Interviewer: The target is the DUF7716 domain-containing protein from Gottfriedia acidiceleris.

Its sequence is MKNLVELRDLLINTSDFQWNDSLFLPNGEKWDLNSSCYLFDIDELDDNEEIPNFAVENNYCYVLNVADIQDIVVNVKQQRAECSES

The starting minibinder is MSEEKKKISPEEVERILAEPYPELHSEFVSSENEEPEEEAKLLLELIKKFASEMKEFVEIIMKELGLTSARERRRFVVRQNSFMLRTILRFLRN

Here is the predicted structure of the unmutated complex.
């Protein structure tokens, strides 16, 4: 199954993660860089499943896809690169 | 009028470099002008704000559309979140 990872690792090393995974985080808690995030490709779910069993059992909620997070990171880095590269 | 030769004086170059980007100039040598953890914190705050504002909106729309299939609901959520996020990121670049 997909790993539980620290949110810090995902946000710093986003290119190491599969873009087609969906991001789940603990529901009802404030999120920080130490939060456990669950990554899962929801296209593998049965038609009657909205979120994976792990998320149901541990009260995780869908947030975004990894591809969405990768887009944010690329956007920010491109702006920084325009300023710092010379 | 023509810019065929080196027309920029050393004083003009220094003036251009002294433009209002002092953080970029002071951080140029270190090349680590932003710590990865600080960028991750900023990204996290953006994700938190987006998730908080969009989750309720998407749930209301799914209820209004009468989406009852788990497959339809999860696909709708993913599609709407991606669309809204890309729209917001476009505004942030401007």
């Amino acid at each position: 199954m997909k790993n539980l990872v620290e949110l810090r690792d995902l946000l710093i090393n986003t290119s190491d993660f599969q873009w087609n995974d969906s991001l789940f985080l603990p529901n009802g808690e404030k999120w920080d860089l130490n939060s456990s995030c669950y990554l899962f490709d929801i296209d593998e779910l049965d038609d009657n499943e909205e979120i994976p069993n792990f998320a149901v059992e541990n009260n995780y909620c869908y947030v975004l896809n990894v591809a969405d997070i990768q887009d944010i990171v690329v956007n920010v880095k491109q702006q920084r690169a325009e300023c710092s590269e010379s | 009028m023509s810019e065929e030769k080196k027309k920029i004086s050393p004083e003009e170059v220094e003036r251009i470099l002294a433009e209002p980007y002092p953080e970029l100039h002071s951080e140029f040598v270190s090349s680590e002008n932003e710590e990865p953890e600080e960028e991750a914190k900023l990204l996290l705050e953006l994700i938190k704000k987006f998730a908080s504002e969009m989750k309720e909106f998407v749930e209301i729309i799914m209820k209004e559309l009468g989406l009852t299939s788990a497959r339809e609901r999860r696909r709708f959520v993913v599609r709407q979140n991606s669309f809204m996020l890309r729209t917001i990121l476009r505004f942030l670049r401007n």

Designer: Every structure and outcome here comes from a computational model and remains an unverified prediction.

Interviewer: The first variant makes H25V and R71K in the binder. H25, in helix 1, has no steady contact; R71, in helix 3, forms a salt bridge and backbone hydrogen bond with the target's D47. What happens?

Designer: It ranks higher and becomes the running best. K71 keeps those interactions, V25 brushes the target's Q79, and binder V29 gains contacts with target V76, Q79 and R80. Closer seating of helix 1 may explain the gain.

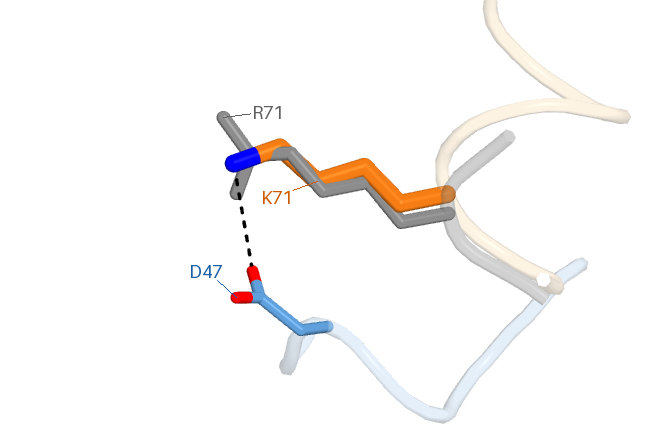
R71K beside target D47, with the old side chain gray, the new one orange and the target blue. In every panel, a dashed line is a polar contact in that particular model; the discussion ignores those that don't recur across predictions.

Interviewer: What about E32D, L43Y, A70K and N81K? Loop residue E32 has no steady partner. L43, in helix 2, touches target L11 and I72, A70 rests on the target's N48–E50 loop, and N81 skims its Y62–L64 strand.

Designer: The modelled interaction gets weaker. Y43 trades target I72 for V73 and V76, while binder V29 and E39 lose bonds to target R80. The bulkier ring may displace neighbouring contacts, though any of the replacements could contribute.

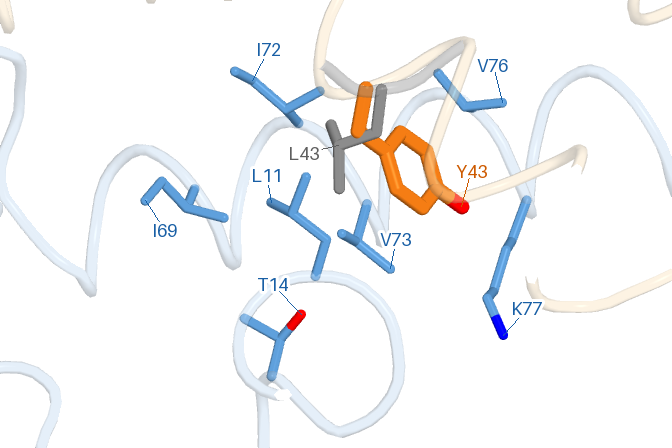
L43Y near target L11, I72, V73 and V76.

Interviewer: Next come P20E and S30N, both in helix 1, neither steadily touching the target.

Designer: This ranks higher, and both are carried forward. The new residues make no steady contact either. Elsewhere, binder L43, V78 and L89 pick up target V73, N65 and D71, but the contacts leave the cause unclear.

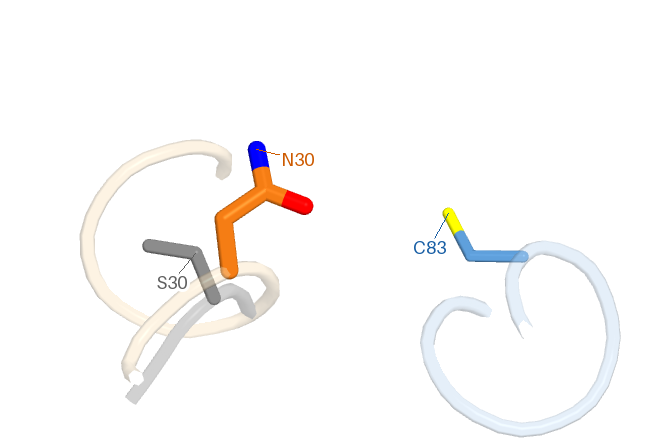
S30N near target C83.

Interviewer: And V78A with N81S, in helix 3? V78 lies against target Y62 and N65, and N81 against L64.

Designer: The variant ranks far lower. Both smaller side chains only graze the target's strand, and binder V29 and L43 lose contacts too. The fit may loosen overall, but neither replacement can be singled out.

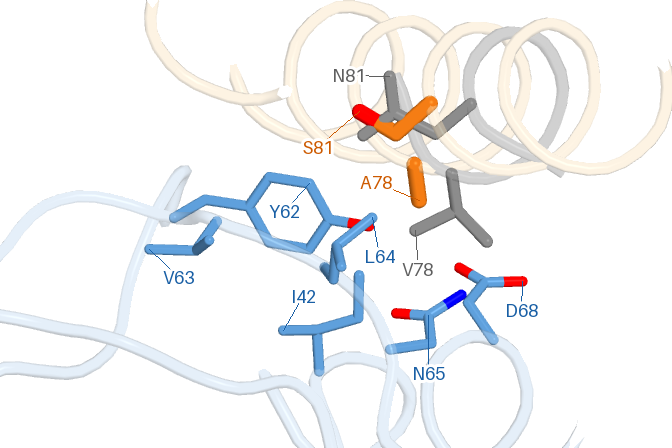
V78A and N81S facing target I42, Y62, L64 and N65.

Interviewer: Suppose N81S comes with E34T, S82R and L85V. N81 touches target L64, loop residue E34 brushes R80, S82 just reaches D68, and L85 covers D68 and I72.

Designer: The modelled interaction gets stronger, making this the running best. S81 hydrogen-bonds to target Y62 and D68. R82 forms a salt bridge with D68 and lies along N65 and A67, while V85 and T34 keep their predecessors' contacts. A hydroxyl and a positive charge plausibly suit that aspartate, although the credit belongs to the set.

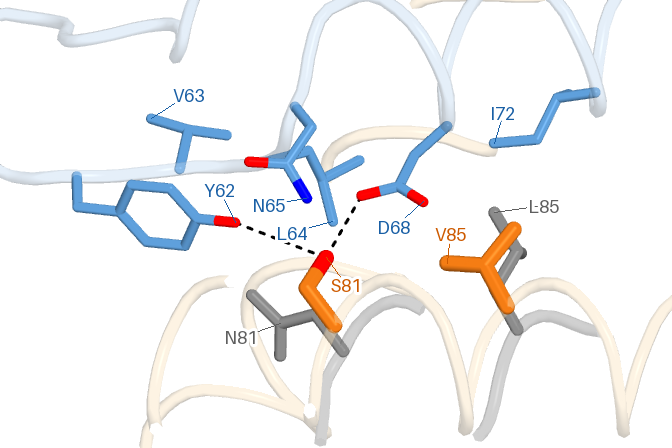
N81S and L85V beside target Y62, D68 and I72.

Interviewer: How do V29L and V77K fare? V29 now sits against target Q79, R80 and C83, and V77 against Y62.

Designer: The ranking is about level, so neither is kept. K77 retains Y62 and adds a salt bridge to target E50, while L29 loses C83. Gains and losses may cancel.

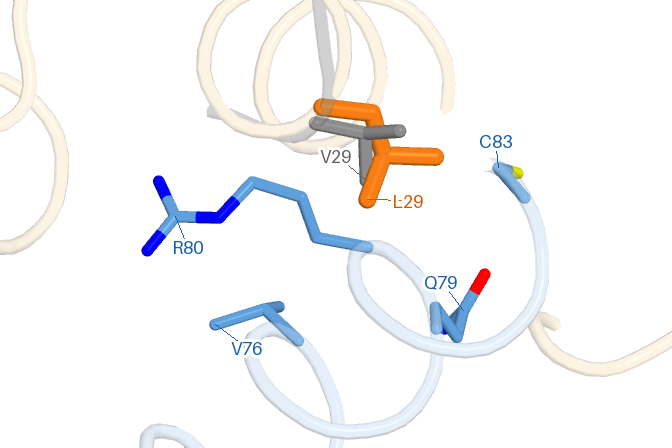
V29L among target V76, Q79, R80 and C83.

Interviewer: Take P36Y, L46A, V85A and L92N. P36 touches target I12, L46 grazes I72 and V76, V85 covers D68 and I72, and L92 brushes Q79.

Designer: That ranks far lower, and the model finds no reliable way to dock it. The alanines may remove useful hydrophobic surface near target I72, but there are no contacts to check that against.

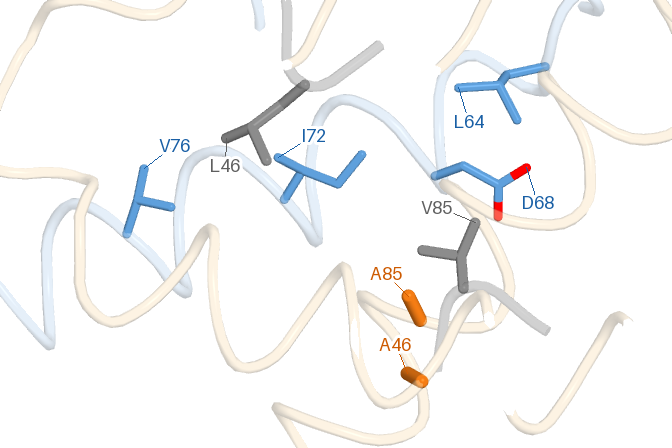
V85A and L46A, overlaid on the earlier pose, near target D68, I72 and V76.

Interviewer: Now F50Y, S81Y, R82S and R86H. F50, in helix 2, contacts target L64 and I72. S81 bonds to Y62 and D68, R82 pairs with D68, and R86 skims D71.

Designer: The modelled interaction is much weaker. Y81 lies along the target's strand without serine's hydrogen bonds, S82 hardly reaches D68, and Y50 loses I72. Leaving D68 without its polar partners is a likely contributor.

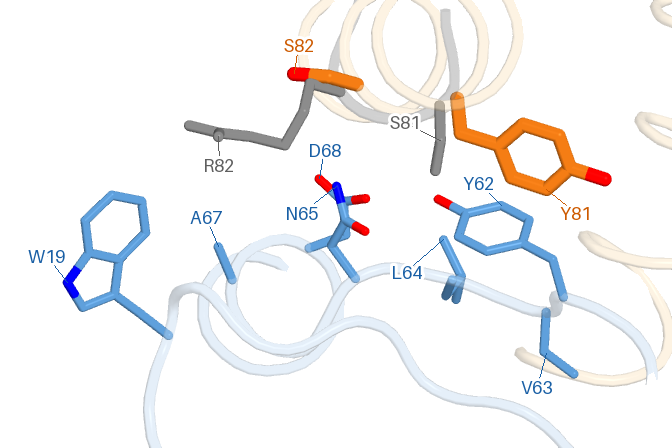
S81Y and R82S near target Y62, L64, N65 and D68.

Interviewer: What of V78A with F91E? V78 now touches target I42 and bonds through its backbone to N65; F91 has no steady contact.

Designer: It ranks about the same, and the running best stays. A78 loses I42 but keeps the backbone bond, which needs no particular side chain, and E91 finds no partner. Alanine appears tolerable here, so its earlier poor showing probably depends on the surrounding sequence.

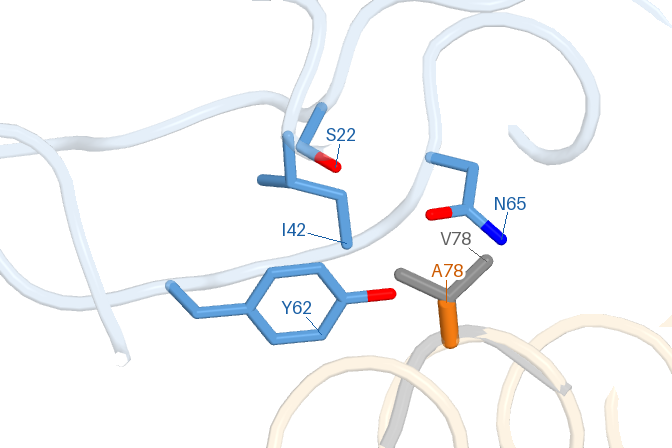
V78A near target I42, Y62 and N65.

Interviewer: Consider F28I, L44E, R74L and L89N. F28 contacts target V76, K77 and R80, L44 contacts L7 and D32, and L89 contacts D71, I72 and N75. R74 hydrogen-bonds to the backbone of target I42, L45, D46 and E49.

Designer: This one ranks far lower. L74 finds hydrophobic neighbours, including target F24 and Y62, but its side chain cannot hydrogen-bond. E44 brings a negative charge beside target D32, N89 loses D71 and I72, and I28 loses K77. Any of these could be costly.

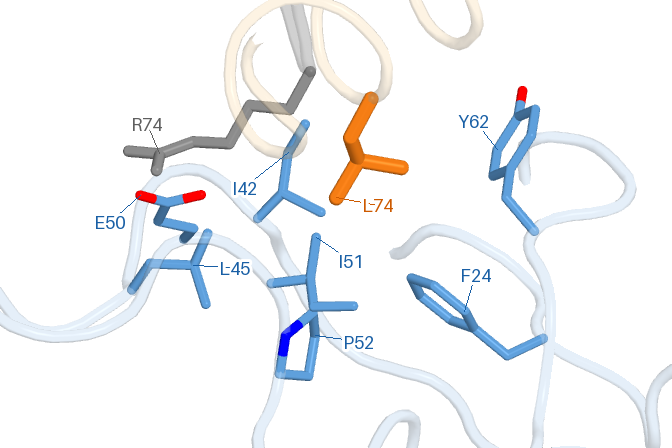
R74L among target F24, I42, I51 and Y62.

Interviewer: Then F28L, E39K, A70S and S81D? F28 spans target V76, K77 and R80, E39 pairs with R80, A70 rests on N48–E50, and S81 bonds to Y62 and D68.

Designer: The modelled interaction gets much weaker. D81 keeps the Y62 bond but sits close to the like charge of D68, and K39 gives up the salt bridge. L28 retains only V76, while S70 adds a bond to N48's backbone. The charge mismatches are plausible causes.

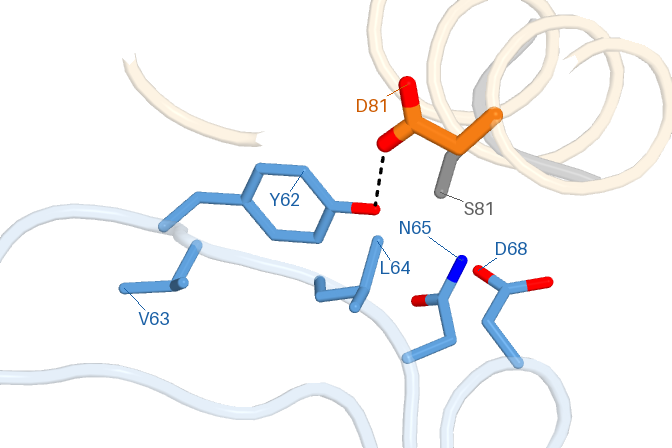
S81D beside target Y62, L64 and D68.

Interviewer: How about V29Y, L44K, R74K and S81H? V29 touches target Q79, R80 and C83, L44 touches L7 and D32, R74 bonds to the backbone between I42 and E49, and S81 to Y62 and D68.

Designer: It ranks far lower, with no dependable binding arrangement. Lysine keeps arginine's charge but lacks its broad hydrogen-bonding head, and the new rings may crowd their sites. Both ideas are conjecture without a structure.

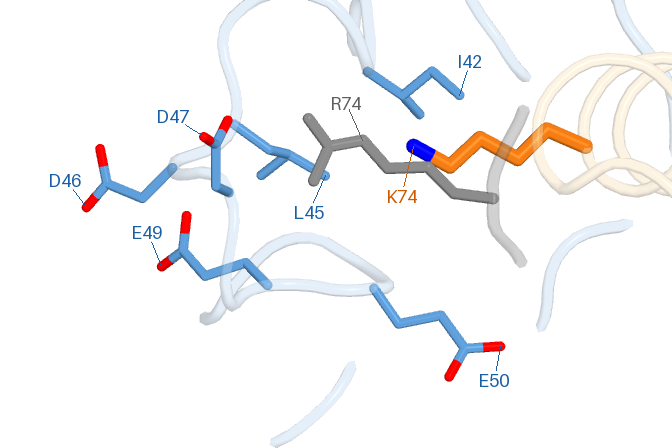
R74K, overlaid on the earlier pose, near target I42, L45, D46 and E49.

Interviewer: And V29L with R74A? V29 sits on target Q79, R80 and C83; R74, besides its backbone partners, lies against I42, L45 and E50.

Designer: The ranking drops. A74 touches only E50, binder K71 loses its salt bridge to target D47, and L29 swaps C83 for V76. Since V29L also appears in a level variant, the lost arginine network is the likelier cause.

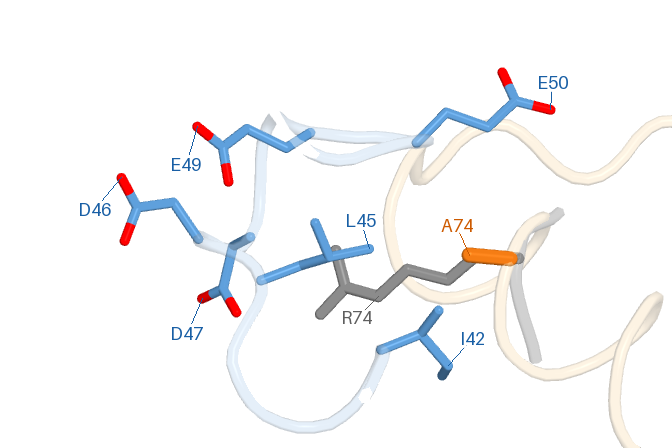
R74A facing target I42, L45, D46, E49 and E50.

Interviewer: Next are E37W, L43R, I47T and R93H. E37 pairs with target R8 and touches L33, L43 touches V73, and I47 contacts L11 and I69. R93 rests on N75 and pairs with E82.

Designer: The variant ranks far lower, and no trustworthy complex emerges. Giving up salt bridges while putting polar groups against a hydrophobic patch could explain it, but the effects cannot be separated.

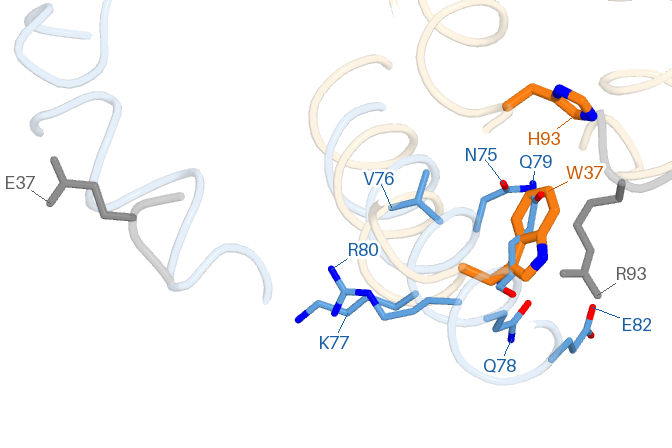
R93H and E37W, overlaid on the earlier pose, with target N75, Q79 and E82 drawn.

Interviewer: What if V29L accompanies R93N? V29 contacts target Q79, R80 and C83, and R93, near the binder's end, contacts N75 and E82.

Designer: The modelled interaction weakens. N93 hydrogen-bonds to N75 and Q79 but loses the E82 salt bridge. L29 again loses C83, and binder V25 and F28 shed contacts. Either the missing charge or a shifted helix 1 could be responsible.

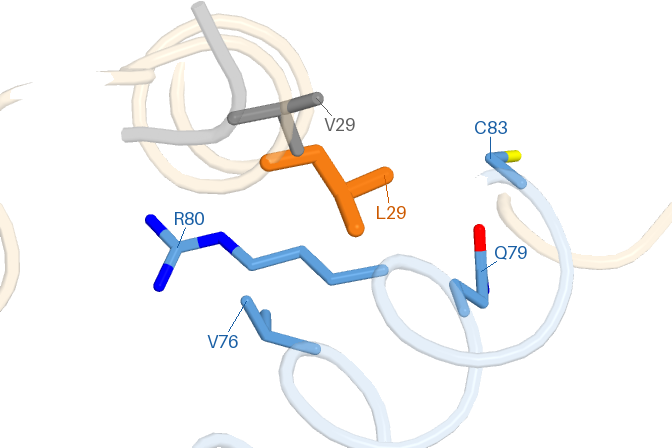
V29L beside target V76, Q79, R80 and C83.

Interviewer: What about P36Y and R74N? P36 touches target I12, and R74 bonds to the backbone of I42, L45, D46 and E49.

Designer: Together they rank far lower. Y36 keeps I12 and adds target R8. N74 bonds to the backbone of E49 and E50 but loses the bonds to I42, L45 and D46. Asparagine is probably too short to span that stretch, though the tyrosine may also matter.

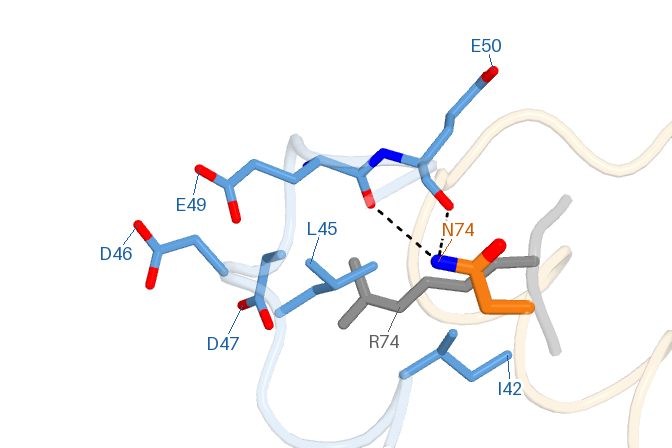
R74N near target I42, L45, D46, E49 and E50.

Interviewer: And I47V with F50H, in helix 2? I47 touches target L11 and I69, and F50 touches L64 and I72.

Designer: The ranking is essentially unchanged, and neither is adopted. V47 keeps I69 while losing L11, and H50 preserves both of phenylalanine's contacts. A branched hydrophobic residue and a flat ring seem sufficient here.

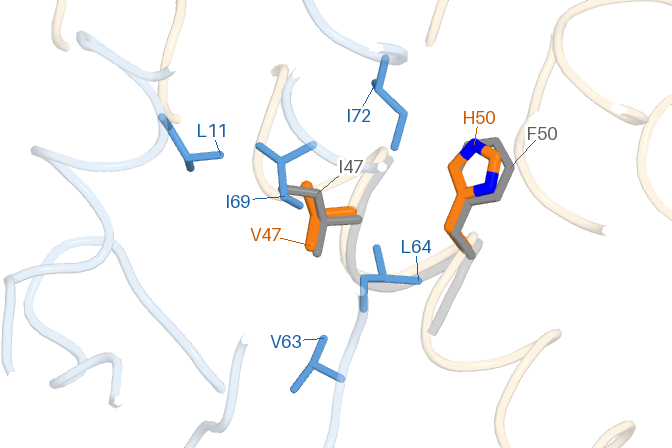
I47V and F50H against target L11, L64, I69 and I72.

Interviewer: Which design comes out best overall?

Designer: The one carrying P20E, H25V, S30N, E34T, R71K, N81S, S82R and L85V. It ranks far higher than the start, and its interface is predicted with confidence.

Its sequence is MSEEKKKISPEEVERILAEEYPELVSEFVNSENTEPEEEAKLLLELIKKFASEMKEFVEIIMKELGLTSAKERRRFVVRQSRFMVRTILRFLRN

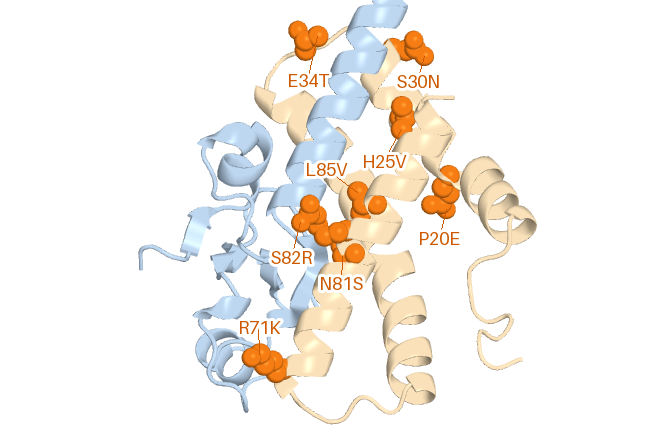
The final complex, with the target pale blue, the binder pale orange and side chains that differ from the start as orange spheres.

Interviewer: What does this target want from a binder?

Designer: The predictions favor arginine at binder position 74, bonding to the target's backbone between I42 and E49; every variant replacing it ranks lower, though always with other changes. Nearby, positive side chains at 71 and 73 meet target D47 and E50. Target D68 appears to suit a small hydroxyl at binder 81 together with arginine at 82. At the edges, binder E37, E39 and R93 complement target R8, R80 and E82.

They also favor hydrophobic cover: binder V25, F28 and V29 along the target's V76–C83 stretch, L43, L44, I47 and F50 over its patch including L7, L11, L64, I69, I72 and V73, and V85 and L89 on I72. Binder positions 47, 50, 77 and 78 show some latitude.

The changes to avoid, judging from combined replacements, are bulky or acidic residues at binder 81, charges at 43 or 44, and anything that strips the hydrogen bonds from 74 or the positive charge from 82.